# A minibinder against a PemK/MazF family toxin

The starting design was an 82-residue helical minibinder that lay against its target, a type II toxin-antitoxin system PemK/MazF family toxin from Bacteroidota, mainly through its first and third helices. All structures and binding outcomes here were computed, and none was measured.

Target: MDKGSIVLTKFPFTDLSASKRRPAVIVSKVDPSNPDVIVAFISSGVSTQVSAADFVLPDNHPDFGLTGLKKSSVFKMDKLATLDKSIFSGELGNVTPAIFEQLKDKLRSALDL

Starting design: SEEEEEEEEKDELLFMAEAMLMSTPEGSEEAKEIKDLIKELKAVKDSEDLKKVKAKYEPLEARFQKRIKKKLKEFLKEEEEQ

The two are predicted to dock like this:
């Protein structure tokens, strides 16, 4: 588990519906001395408005299969959270280094850099 | 459809509100504000309700995101300097 890993989050406030688990990408350094990581959430909604901080990964992208995502997805790089690693219910896959560089560009847009 | 888009927006806001709650110390005043917003989001029935809840939600999320962005800004600057 490292930067660019795609993880599945589980929320204890849900009614145990599978639809309440959302994928996220790890964007911070994973440090053994710090149980928390920063993630950016991923949406599969094609009808959502795409913002400057969004990175769209279509399901026909050559590296889509490495992610473990089921369909075209939007990485929302302005929707961040600090989560304890213990709440992750699974690791789905990862993005390539090239895709992670694009995610970092979207983070810079969200940070006004 | 418009109705489907509003339901998806409500779900996204609720999801993010639950994520913020998990990132916030239990028993804090911020956690209470987030719990109240989650209750209001679950009670939304129409677009007018959603607009009212969004007006309360957006400043809270903005403050939350600002703290996280500050940490990541330091991280991104360190990478550029290497």
């Amino acid at each position: 588990m490292d930067k660019g890993s795609i993880v599945l989050t589980k929320f204890p406030f849900t009614d145990l519906s599978a639809s309440k688990r959302r994928p996220a990408v790890i964007v911070s350094k994973v440090d053994p001395s710090n149980p928390d990581v920063i993630v950016a959430f991923i949406s599969s909604g094609v009808s959502t408005q795409v913002s400057a901080a969004d990175f769209v990964l279509p399901d026909n992208h050559p590296d889509f299969g490495l992610t473990g995502l089921k369909k075209s997805s939007v990485f929302k790089m302005d929707k961040l959270a600090t989560l304890d690693k213990s709440i992750f219910s699974g690791e789905l896959g990862n993005v390539t280094p090239a895709i992670f560089e694009q995610l970092k560009d979207k983070l810079r847009s969200a940070l006004d850099l | 459809s418009e109705e489907e888009e509003e339901e998806e927006e409500k779900d996204e806001l609720l999801f993010m509100a639950e994520a913020m709650l998990m990132s916030t110390p239990e028993g804090s005043e911020e956690a209470k504000e987030i719990k109240d917003l989650i209750k209001e989001l679950k009670a939304v029935k129409d677009s007018e309700d959603l607009k009212k809840v969004k007006a309360k939600y957006e400043p809270l999320e903005a403050r939350f995101q600002k703290r996280i962005k500050k940490k990541l800004k330091e991280f991104l600057k360190e990478e550029e300097e290497q």

On helix 1, binder Phe15, Ala19 and Met22 gathered around target Phe11, while binder Glu12 paired with target Arg22. On helix 3, binder Ile68 and Leu72 rested against target Ile38 and Leu80, and an acidic tail followed. Each trial made substitutions in the working design, the best so far, and was compared with it.

## Trial 1: Glu8→Ala

Glu8→Ala was predicted to be tolerated, with no gain. Neither side chain at this helix 1 position made lasting contact with the target, so the working design stayed as it was.

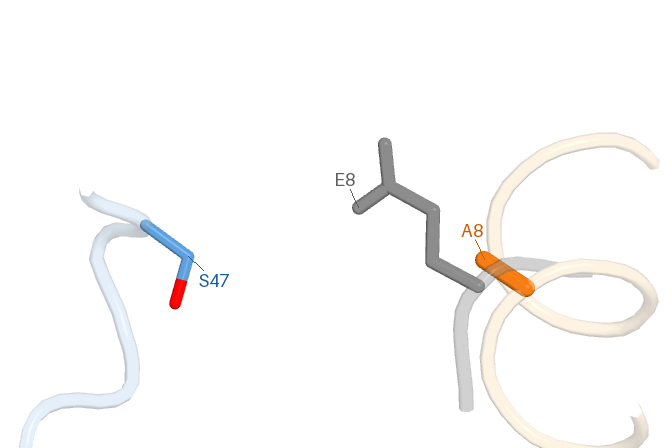
Glu8→Ala near target Ser47, with the old side chain gray, the new one orange and target residues blue. Here and below, any dashes link polar atoms that lie close in one sampled model; the text goes by what most predictions agree on, which may be fewer bonds.

## Trial 2: Glu79→Asp

Glu79→Asp came out level in the prediction and was not kept. The shorter acid, in the binder's tail, preserved the salt bridges to target Lys3 and Lys104, suggesting some freedom in length.

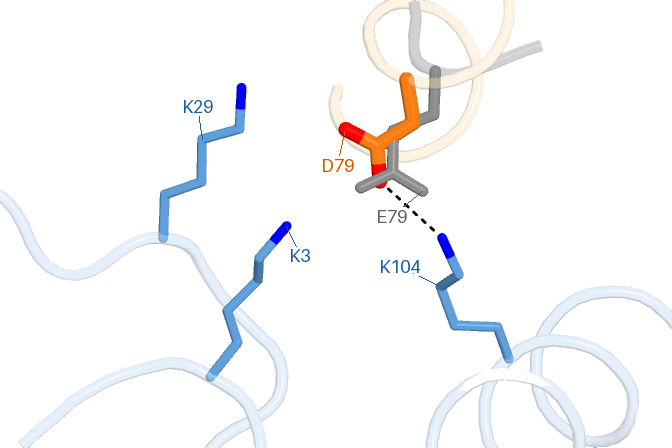
Glu79→Asp with target Lys3, Lys29 and Lys104.

## Trial 3: Glu8→Met

Predicted binding was essentially unchanged by Glu8→Met, which was set aside. Like alanine, the longer, hydrophobic methionine found no partner on the target.

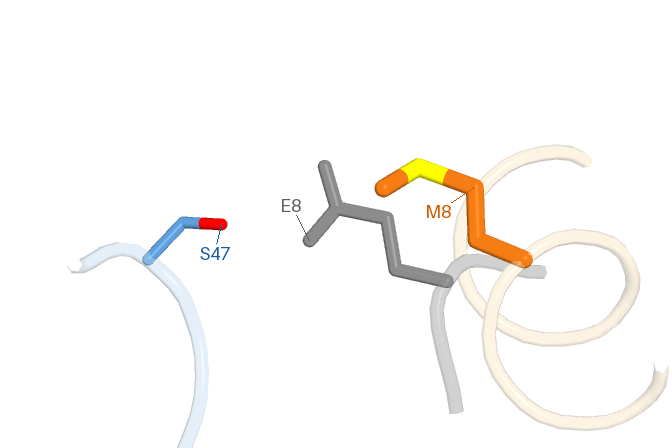
Glu8→Met near target Ser47.

## Trial 4: Met16→Phe/Glu18→Met

Met16→Phe/Glu18→Met was predicted to be tolerated but was not adopted. On helix 1, Phe16 retained target Phe41 and added Lys79, while position 18 moved from target Phe13 to Phe11. Losses elsewhere, including binder Glu12's salt bridge, may have offset the new packing.

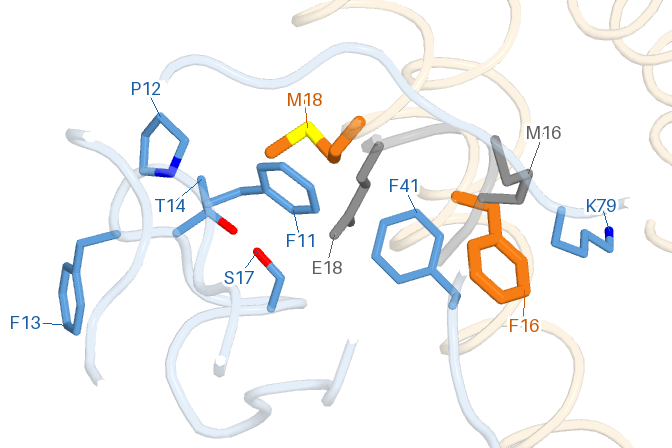
Met16→Phe/Glu18→Met with target Phe11, Phe13, Phe41 and Lys79.

## Trial 5: Lys69→Leu/Glu81→Leu

Lys69→Leu/Glu81→Leu came out ahead in the prediction and became the working design. On helix 3, Lys69 had touched target Leu111; leucine also reached target Leu80 and Ala110, and binder Leu72 gained target Leu107. Tail position 81 stayed free of the target. A better match to this hydrophobic patch is the likely explanation, although neither substitution was tried alone.

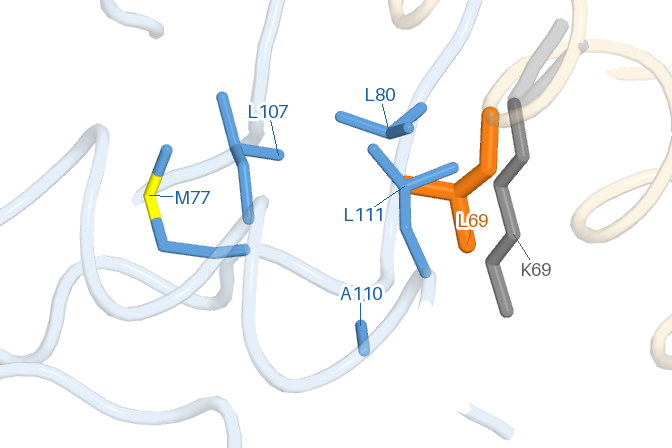
Lys69→Leu with target Leu80, Leu107, Ala110 and Leu111.

## Trial 6: Glu80→Lys/Gln82→Met

The prediction hardly distinguished Glu80→Lys/Gln82→Met from the working design, which stood. By now binder Glu80 only grazed target Arg108, so reversing its charge sacrificed little. Neither new tail residue engaged the target.

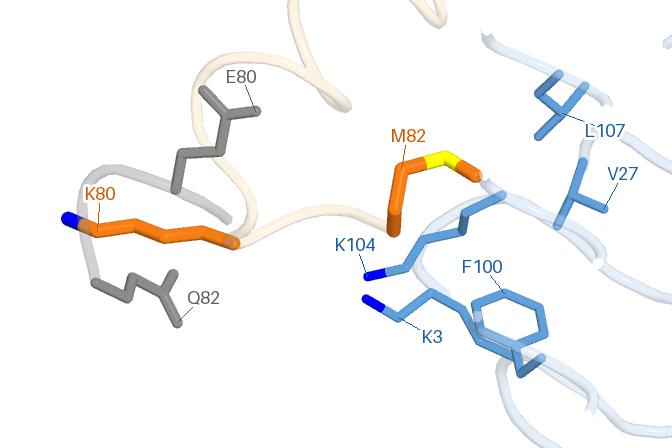
Glu80→Lys/Gln82→Met, with the old binder overlaid on the new pose, near target Lys3, Phe100 and Lys104.

## Trial 7: Lys71→Asp

Lys71→Asp came out even in the prediction and was not retained. The helix 3 lysine had no persistent partner, and aspartate merely brushed target Ile38.

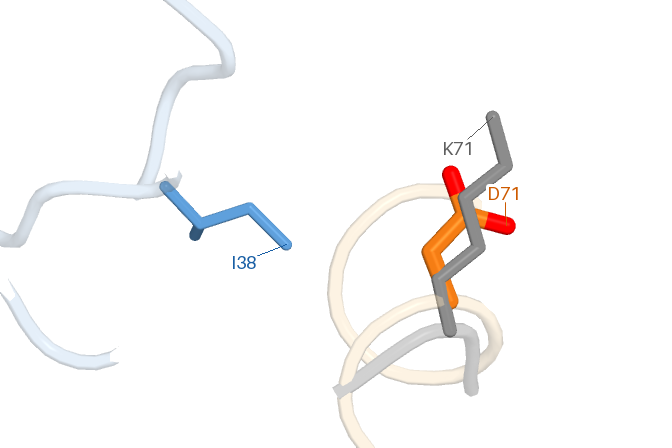
Lys71→Asp beside target Ile38.

## Trial 8: Gln65→Ser/Gln82→Lys

Gln65→Ser/Gln82→Lys gave a poorer predicted binder and was dropped. From helix 3, Gln65 had lain along target Asp78, Lys79 and Leu80, hydrogen-bonding to the backbone of the last. Serine offered only a hydrogen bond to the target's Asp78 backbone. Since position 82 touched nothing either way, losing glutamine's reach was probably the cause.

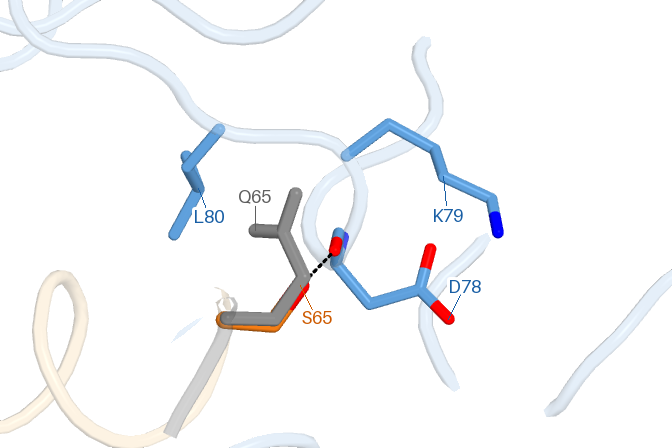
Gln65→Ser with target Asp78, Lys79 and Leu80.

## Trial 9: Phe75→Arg

Phe75→Arg was predicted to be advantageous and was carried forward. Late in helix 3, phenylalanine had rested on target Ser28. Arginine hydrogen-bonded to the backbone of target Asp36 and leaned on Ile38; its long chain and polar tip plausibly suit this mixed surface. Binder Glu79 also traded target Lys104 for Lys29.

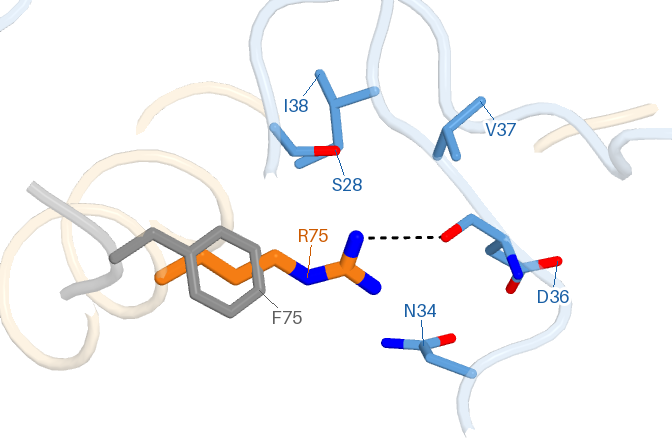
Phe75→Arg with target Ser28, Asp36 and Ile38.

## Trial 10: Glu79→Ile

Glu79→Ile was predicted to be severely damaging and was rejected. Glutamate had formed a salt bridge with target Lys3 and a hydrogen bond to the Lys29 backbone. Isoleucine could make neither and only skimmed target Val27, Lys104 and Leu107. The binder also settled differently, suggesting that the acid helped hold it in place.

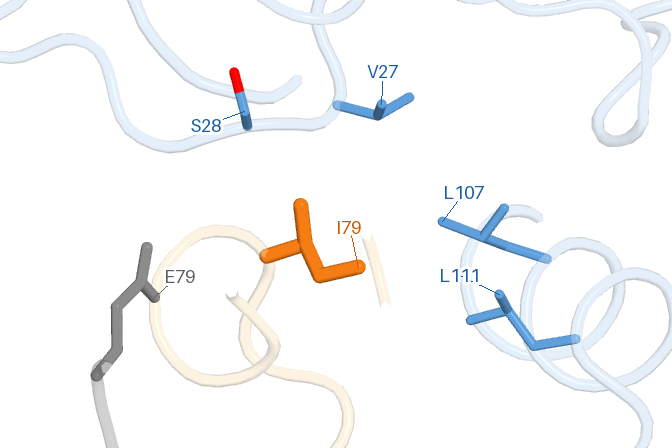
Glu79→Ile, with the old binder overlaid on the new pose, near target Val27, Ser28 and Leu107.

## Trial 11: Glu18→Gln

Glu18→Gln was predicted to be neutral, leaving the working design unchanged. Glutamate had lightly touched target Phe11 and Pro12, whereas glutamine lay against Phe13 and Leu16. The charge here seemed dispensable.

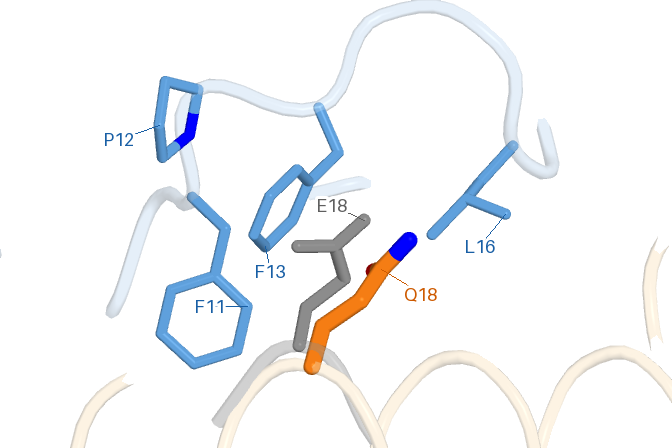
Glu18→Gln with target Phe11, Pro12, Phe13 and Leu16.

## Trial 12: Glu79→Trp

With Glu79→Trp, the design fell behind in the prediction, so glutamate stayed. The large ring spread across target Lys3, Val27, Phe100, Lys104 and Leu107, but the Lys3 salt bridge and Lys29 hydrogen bond disappeared. Broad packing apparently could not replace an acid among these lysines.

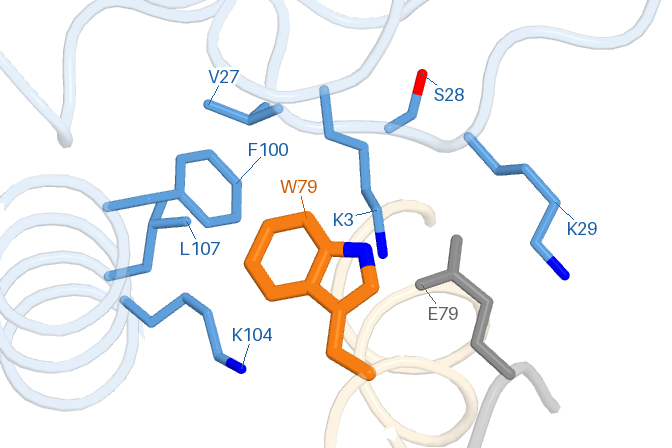
Glu79→Trp, with the old binder overlaid on the new pose, near target Lys3, Val27, Phe100 and Lys104.

## Trial 13: Lys71→Asp

Lys71→Asp, now in a design containing Arg75, produced a better predicted binder and was kept. Both side chains touched target Ile38, and binder Ile68 regained its contact there. The contacts do not fully explain the difference from trial 7. One possibility is that aspartate steadied Arg75, a helical turn away, where lysine would have repelled it.

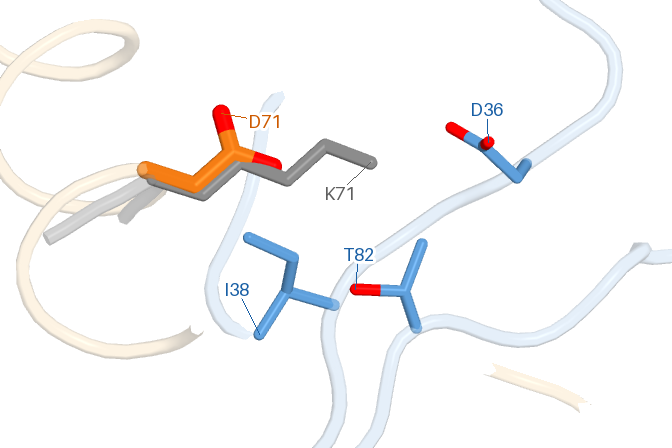
Lys71→Asp with target Asp36, Ile38 and Thr82.

## Trial 14: Arg75→His

Arg75→His was predicted to be damaging and was discarded. Arginine by now formed a salt bridge with target Asp36 while lying against Ile38. Histidine, shorter and mostly uncharged, held neither, and binder Asp71 and Glu79 lost contacts too. As with phenylalanine, a ring seemed to lack the necessary reach and charge.

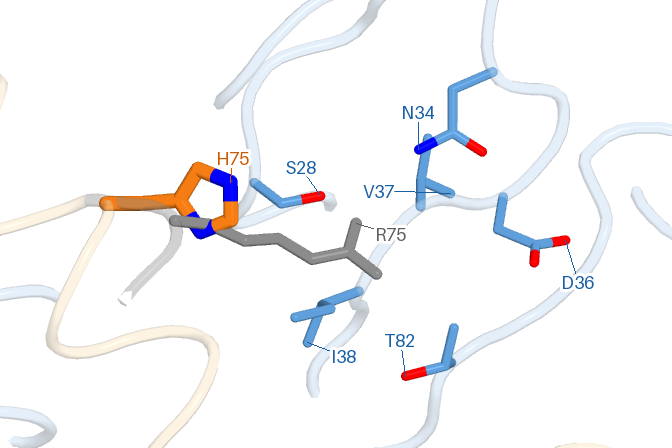
Arg75→His with target Asn34, Asp36 and Ile38.

## Trial 15: Glu12→Arg/Ser23→Val

Glu12→Arg/Ser23→Val came out behind in the prediction and was not kept. On helix 1, Arg12 gave up the salt bridge to target Arg22 and brought a positive charge near target Lys79. Val23 still touched target Thr82 but lacked serine's hydroxyl to bond with its backbone. Either change could be responsible, and binder Glu8 taking over the Arg22 pairing did not compensate.

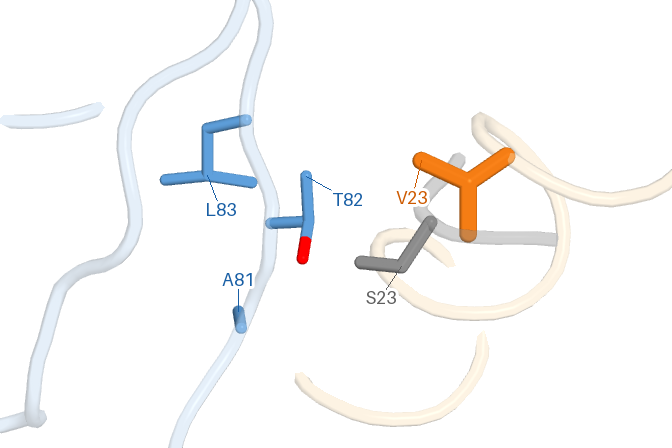
Ser23→Val with target Ala81, Thr82 and Leu83.

## Trial 16: Glu79→Trp

Glu79→Trp, this time with Asp71 present, again gave a poorer predicted binder and was dropped. The ring touched only target Lys3, forfeiting the salt bridge to it and the contacts with Lys29. Loss of the acid again seemed the likeliest cause.

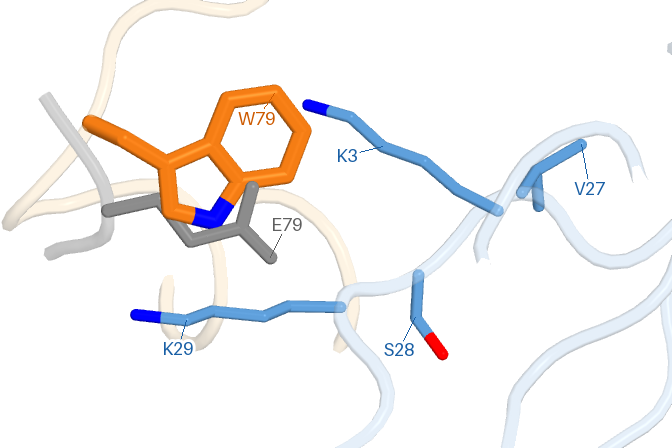
Glu79→Trp with target Lys3, Val27 and Lys29.

## Trial 17: Glu80→Leu

Glu80→Leu came out ahead in the prediction and was adopted. Glutamate had been free of the target, whereas leucine lay along target Lys104 and its backbone hydrogen-bonded to Arg108. Binder Glu79 left target Lys29, recovered its Lys104 salt bridge and also bonded to Arg108 through its backbone. Leucine may have seated the tail against the nonpolar stem of target Lys104, which lysine had not done in trial 6.

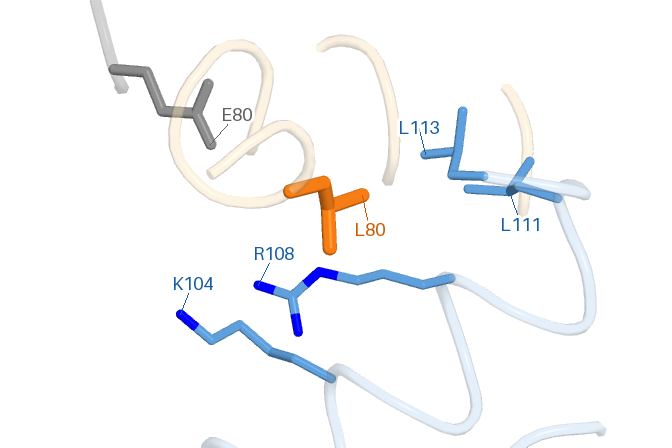
Glu80→Leu, with the old binder overlaid on the new pose, near target Lys104, Arg108 and Leu111.

## The final design

The best design overall carried Lys69→Leu/Lys71→Asp/Phe75→Arg/Glu80→Leu/Glu81→Leu. It was a far better predicted binder than the start, with a confidently modelled interface in which binder Leu81 now reached target Leu113.

Final design: SEEEEEEEEKDELLFMAEAMLMSTPEGSEEAKEIKDLIKELKAVKDSEDLKKVKAKYEPLEARFQKRILKDLKERLKEELLQ

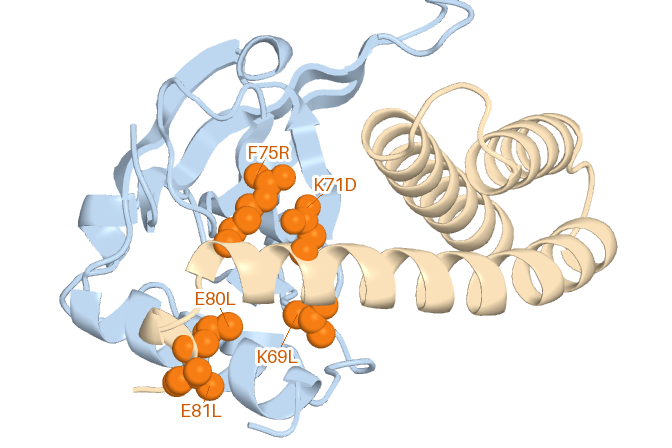
The final complex, with the target pale blue, the binder pale orange and side chains that differ from the start as orange spheres.

## What this target wants from a binder

The predictions favor nonpolar side chains over two target surfaces. Binder Phe15, Met16, Ala19 and Met22 covered the region around target Phe11 and Phe41, while binder Ile68, Leu69 and Leu72 covered target Ile38, Leu80, Leu107 and Leu111.

Around these patches, they favor an acid at binder position 79 for target Lys3 and Lys104, arginine at 75 for target Asp36, aspartate at 71 once that arginine is present, and leucine at 80 to seat the tail. Binder Gln65, Glu12 and Ser23 appear worth preserving for their polar bonds, though each was changed only as part of a pair. Positions 8 and 18 accepted the replacements tried without predicted benefit.

The predictions argue against a hydrophobic residue at binder position 79 or a ring at 75 and, less certainly, against a short side chain at 65 or a positive charge at 12.